A leucine stands out on an otherwise mostly polar helix of the target, transcription initiation factor TFIID subunit 10 from Blastocystis hominis. The binder is a nanobody of 121 residues, numbered sequentially along its chain rather than by an antibody scheme.

Target sequence: MQSSINPDEVRELLSNLKKITPTIPDEITKYLLQSVGCDITDESSIRLVSIAAQRYITELISKSVDYQKQRQLSESAKEKSGKSSEALLLQDLQNALHDM

Starting binder: EVQLVESGGGLVQPGGSLRLSCAASGRTSSIEVVGWFRQAPGKGRELVASITISTGNTYYPDSVEGRFTISRDNAKRMVYLQMNSLRAEDTAVYYCAAKARVGEYDTELYWGQGTQVTVSS

Predicted complex (target, then binder):
């Protein structure tokens, strides 16, 4: 495992972060950080938090959909009288959170 | 339409192992989840393992956790169930089932014919 940090690689990473258009606008990320007492104004740091948040949300949704699909398999096999739900349920989200 | 064919069932002694195979044909690219169910005489069908085809994520009920393993080979259109440490209560007909997308908002469940697994001294 690499344990040392090359200053030139960090500088290049920070430069590349400025080129990325995150799904979560930096203004929203800055507001959220301030609301919990974190007063970071550095553009690259805010962008990194935005990208990390996007990754976390994407993973959570992906796992939730997987749980929904597995639940629907079991429900379809029982052939319940009445309704069969294609909806993403709170329990799917809760199961996904447990695995994170 | 999707067709599923199970194989690998048989007679095995307690503590033994058996590997079931499920071969899929037809519109296999539409399959989203595959599961193995079992049905003992006089009982309903029980899910024992499932796998999401796109991600490889698996689920197992407590009754088989640590003993059964579901896996996939998407290139060969195969799903496998490895059963270890078999017990008499695992005796059942094992069915492969696949839930496949047939429309933007519609899925259908397809079943195989079943394969008998008997665990006996």

All structures here are predicted, and every binding outcome is computed from them rather than measured.

That leucine is target L73, initially contacted by binder V33, F37 and K99. On one side of it, the binder's CDR2 loop meets target D66 and Q70. On the other, CDR3 meets target S76 and A77.

## Variant 1: T52I

The predicted consequence of T52I is stronger binding. In CDR2, threonine packs on target D66 and hydrogen-bonds to Q70. Isoleucine gives up that bond, keeps D66 and adds packing on K69, whose carbon chain plausibly suits a nonpolar neighbor. The change is carried forward.

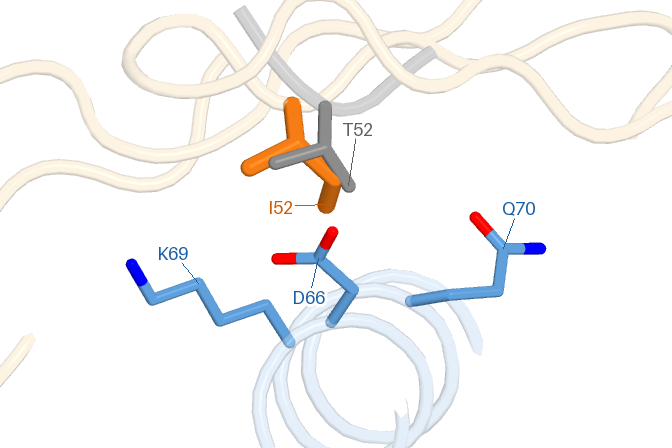
T52I beside target D66, K69 and Q70, with the old side chain gray, the new one orange and target residues blue. Dashes in these pictures mark polar contacts in a single prediction; the text follows the consensus of the predictions, so the two can differ.

## Variant 2: I52N

Under I52N, predicted affinity drops sharply. Isoleucine rests against target D66 and K69, whereas asparagine yields no reliable model of the complex. Both threonine and isoleucine branch at the beta carbon, so that shape may matter here. I52 stays.

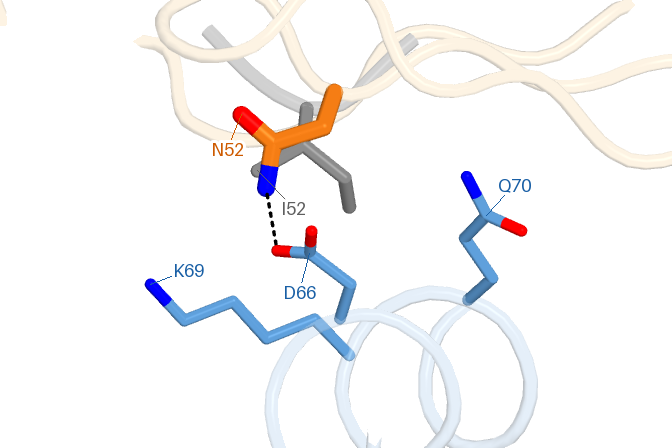
I52N near target D66, K69 and Q70.

## Variant 3: S50M

When introduced into CDR2, S50M severely impairs modelled binding. Serine only grazes target Q70 and L73, and with methionine the binder cannot be placed confidently. There may be too little room for a long side chain. S50 stays.

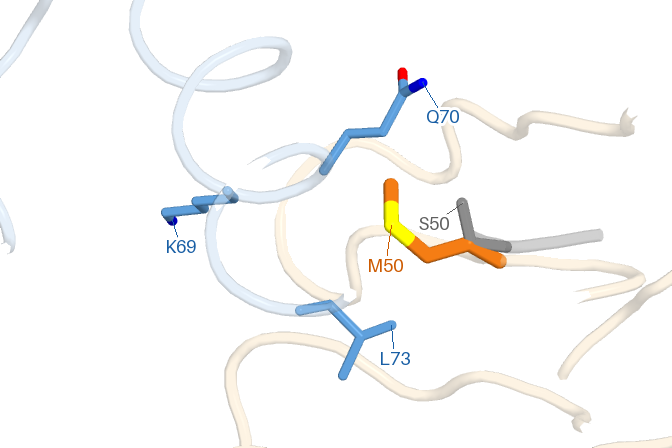
S50M near target K69, Q70 and L73.

## Variant 4: T55I

The T55I variant is predicted to bind far less strongly than the best design so far. This CDR2 threonine packs on target D66 and hydrogen-bonds to it. Isoleucine gives no dependable pose, probably because it offers the carboxylate no hydroxyl. T55 stays.

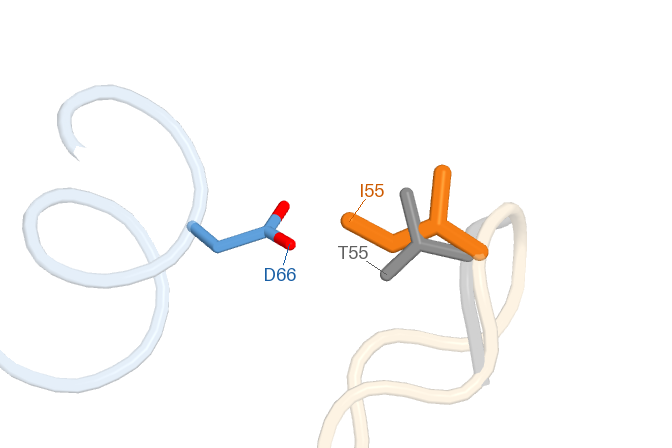
T55I at target D66, with the variant overlaid on the earlier pose.

## Variant 5: L109I

If you make L109I, expected binding falls steeply. In CDR3, leucine packs on target S76 and A77, while isoleucine contacts L73 and S76. Binder K99 also loses its packing on S76, and binder R101 its salt bridge to target E86. Moving the branch point seems to unsettle the loop. L109 stays.

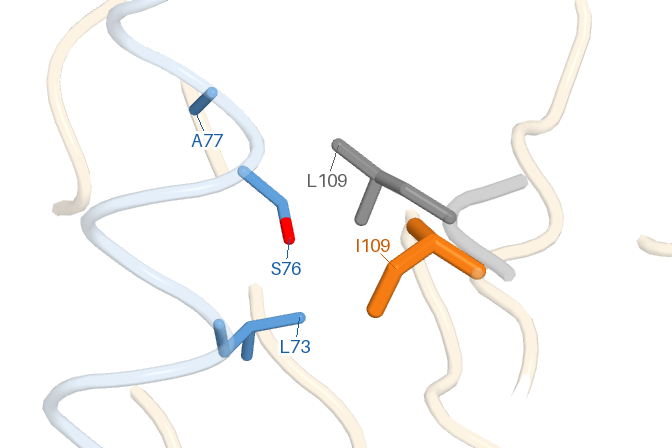
L109I near target L73, S76 and A77.

## Variant 6: N57R

N57R brings a predicted gain in binding. This CDR2 asparagine hydrogen-bonds to target D66. Arginine forms a salt bridge there and packs on both D66 and K63, so its reach and its charge could each contribute. R57 is carried forward.

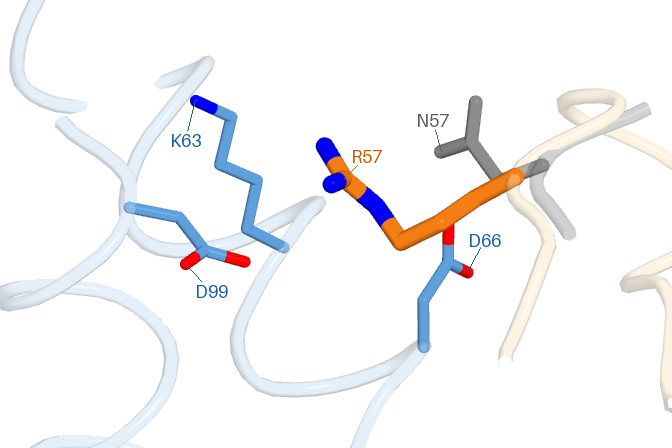
N57R near target K63, D66 and D99.

## Variant 7: I52Y, R101K, L109S

Under I52Y, R101K and L109S together, computed affinity goes far down. Tyrosine keeps target D66 but loses K69, lysine drops the salt bridge to E86, and serine trades packing on S76 and A77 for a hydrogen bond to S76. Binder V33 and K99 also leave target L73, and new framework contacts with Q70 and S74 apparently fail to compensate. No single change can be blamed, and none is kept.

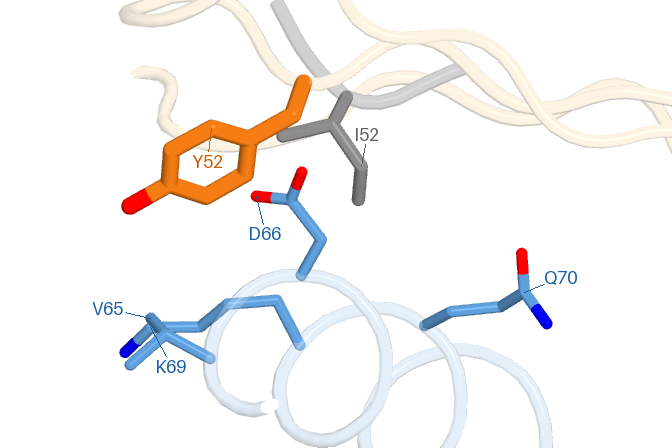
I52Y near target V65, D66, K69 and Q70.

## Variant 8: Y59W, K99R, D106T

Introduced together, Y59W, K99R and D106T improve predicted binding. In CDR2, tryptophan packs on target Q70 as tyrosine does. In CDR3, arginine retains lysine's packing on Q72 and hydrogen bond to S76. It gives up packing on L73 and S76 and a bond to the G82 backbone, but gains a hydrogen bond to S84 and a salt bridge to E79. Position 106 hardly meets the target with either side chain.

Binder framework residues R45 and L47 now pack on target A77 and L73, respectively, while binder L109 leaves A77 and binder E32 nears the like-charged target E86. Credit cannot be divided, and all three changes are carried forward.

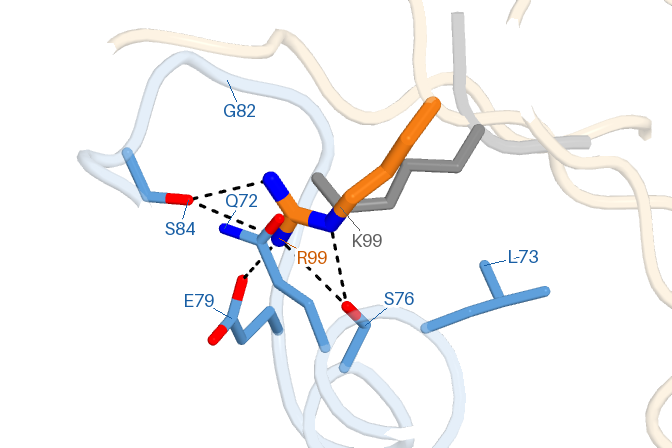
K99R among target Q72, L73, S76, E79, G82 and S84.

## Variant 9: V34E, G35E, L109I

With V34E, G35E and L109I, the variant is expected to bind much more weakly than the best design so far. The two CDR1 positions originally just brush target L73. Binder L109 by now packs on target S76 and E79, with backbone bonds to S81 and G82. No trustworthy pose emerges. Charges near a leucine could be costly, but L109I alone already fares badly in an earlier design. None is kept.

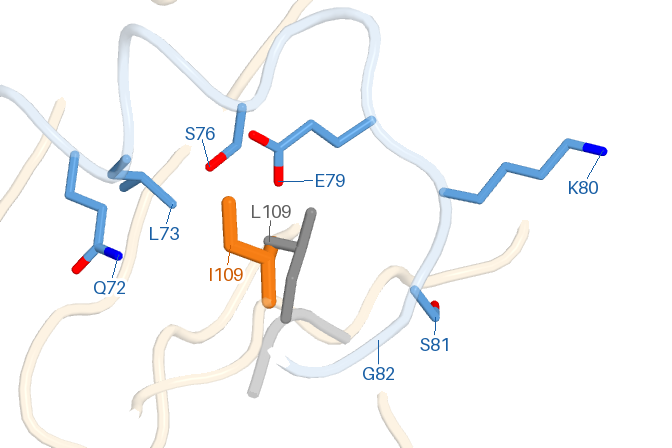
L109I near target S76, E79, S81 and G82, with the variant overlaid on the earlier pose.

## Variant 10: I52H

If you make I52H, modelled binding drops heavily. Isoleucine's packing on target D66 and K69 gives way to an uncertain placement of the whole binder. Histidine, like asparagine, is polar and lacks a beta branch, which fits a preference for compact branched side chains. I52 stays.

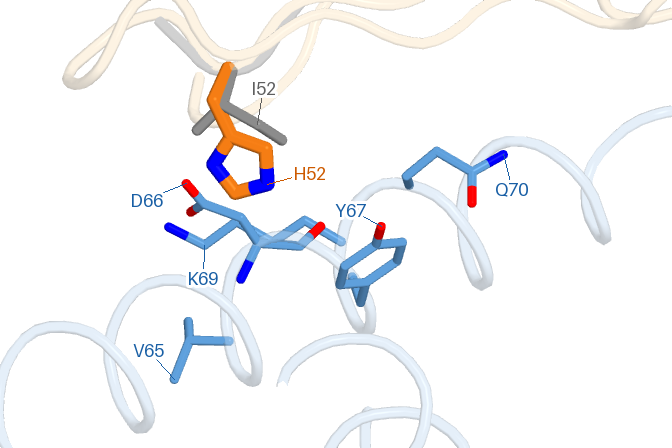
I52H near target D66, K69 and Q70, with the variant overlaid on the earlier pose.

## Variant 11: T107I

The computed consequence of T107I is weaker binding. This CDR3 threonine hydrogen-bonds to target Q72 and pairs its backbone with S84. Isoleucine loses both and merely skims E86. Binder R99 gains packing on target L73, but R45 and L47 lose their contacts. The hydroxyl likely helps position the loop, and T107 stays.

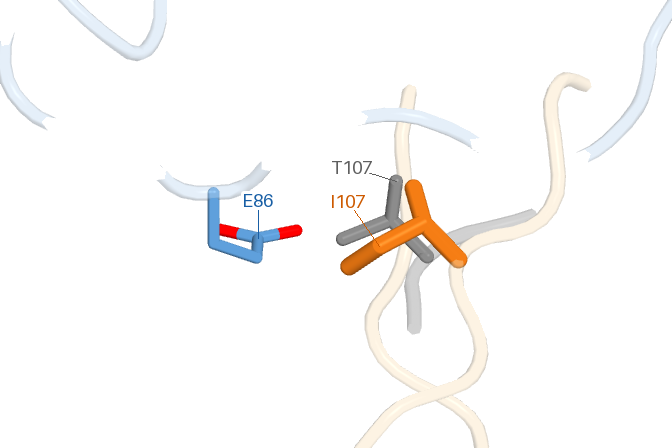
T107I near target E86, with the earlier binder overlaid on the new pose.

## Variant 12: R57W

Under R57W, predicted affinity holds about steady. Arginine at this stage hydrogen-bonds to target S62, packs on K63 and D66, and forms a salt bridge with D66. Tryptophan instead packs on D66, Y67 and Q70. Broad packing can apparently replace the charge pair. With no clear gain, R57 stays.

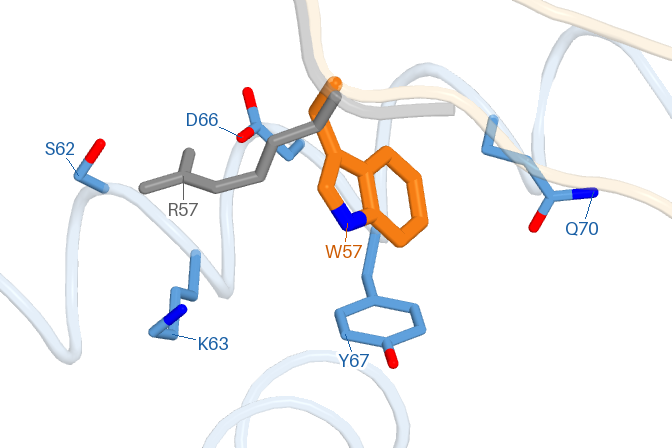
R57W among target S62, K63, D66, Y67 and Q70.

## Variant 13: G35I, Y105D, Y110L

When combined, G35I, Y105D and Y110L greatly impair expected binding. Binder G35 and Y110 lie only lightly against target L73 and S81, respectively, while Y105 pairs its backbone with E86. The variant has no convincing pose. Crowding at position 35 or repulsion between aspartate and E86 could contribute, though neither is isolated. None is kept.

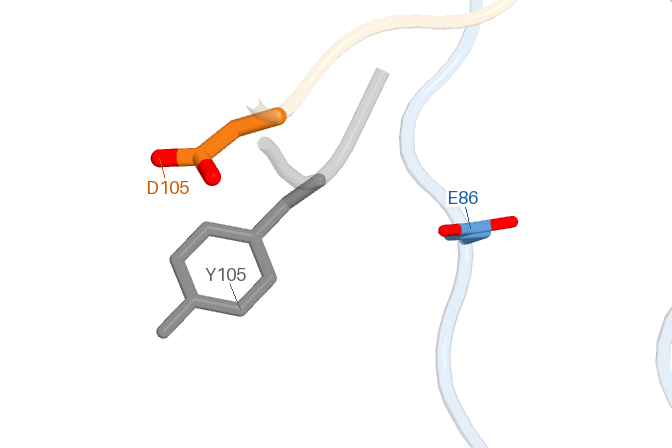
Y105D near target E86, with the variant overlaid on the earlier pose.

## Variant 14: R99N

The R99N variant is modelled to bind less strongly than the best design so far. Arginine engages target Q72, S76, E79 and S84, whereas asparagine only brushes Q72, L73 and S76. Contacts elsewhere shift both ways. Asparagine is probably too short to reach these partners, and it lacks a charge for E79. R99 stays.

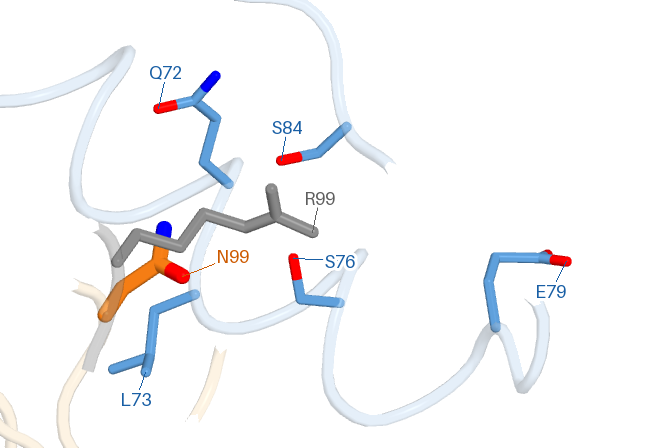
R99N near target Q72, L73, S76, E79 and S84.

## Variant 15: G35E, T107A, L109S

If you make G35E, T107A and L109S, predicted binding declines sharply. Glutamate adds charge near target L73, alanine removes the hydroxyl that suits Q72, and serine removes the bulk that covers S76 and E79. The complex cannot be modelled with confidence, and the cause is unresolved. None is kept.

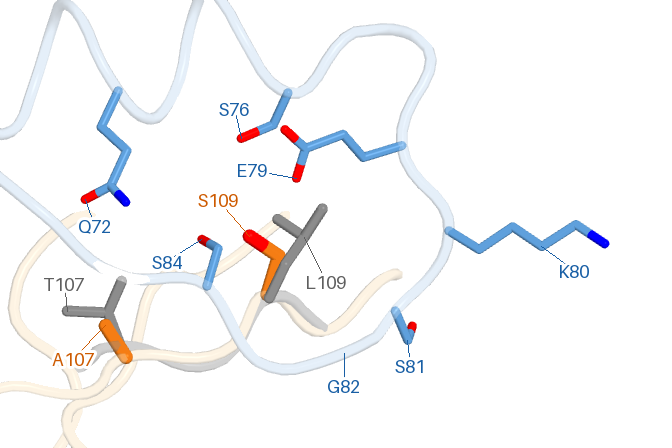
L109S and T107A near target Q72, S76, E79 and S84, with the variant overlaid on the earlier pose.

## Variant 16: R101H, Y105N, E108W

R101H, Y105N and E108W bring a large predicted loss of binding. Beforehand, these CDR3 residues supply a salt bridge to target E86, backbone pairing with E86, and packing on G82 and K83, respectively. Afterward, no credible pose remains. Lost charge or added bulk may disturb the loop, but the effects cannot be separated. None is kept.

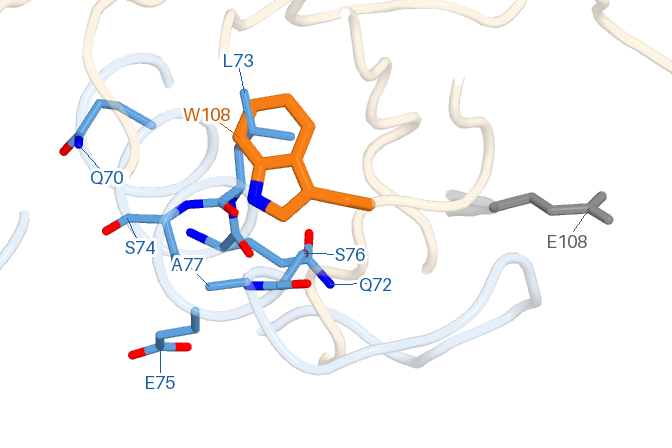
E108W near target Q72, L73, S76 and A77, with the variant overlaid on the earlier pose.

## What the predictions favor

The best design overall is variant 8, carrying T52I, N57R, Y59W, K99R and D106T. Its predicted binding is far better than that of the starting design, and its modelled interface is moderately confident.

Final binder: EVQLVESGGGLVQPGGSLRLSCAASGRTSSIEVVGWFRQAPGKGRELVASIIISTGRTWYPDSVEGRFTISRDNAKRMVYLQMNSLRAEDTAVYYCAARARVGEYTTELYWGQGTQVTVSS

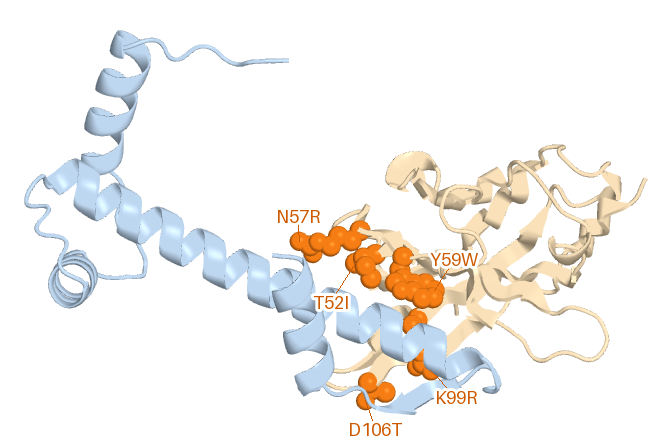
The final complex, with the target pale blue, the binder pale orange and side chains that differ from the start as orange spheres.

Along the target helix, the predictions favor nonpolar cover for L73, supplied by binder V33, F37 and L47. Around target D66, they favor a branched nonpolar residue at binder position 52, a hydroxyl at 55, and a large side chain at 57, either arginine or tryptophan.

In CDR3, they favor a long basic residue at 99 reaching target S76 and E79, threonine at 107 for Q72, and leucine at 109. The best design also pairs binder R101 with target E86 and runs the CDR3 backbone alongside target G82 to E86.

The predictions disfavor asparagine or histidine at binder position 52, methionine at 50, asparagine at 99, and isoleucine at 55, 107 or 109. Replacing binder G35 also looks risky, although it is only tested alongside other changes.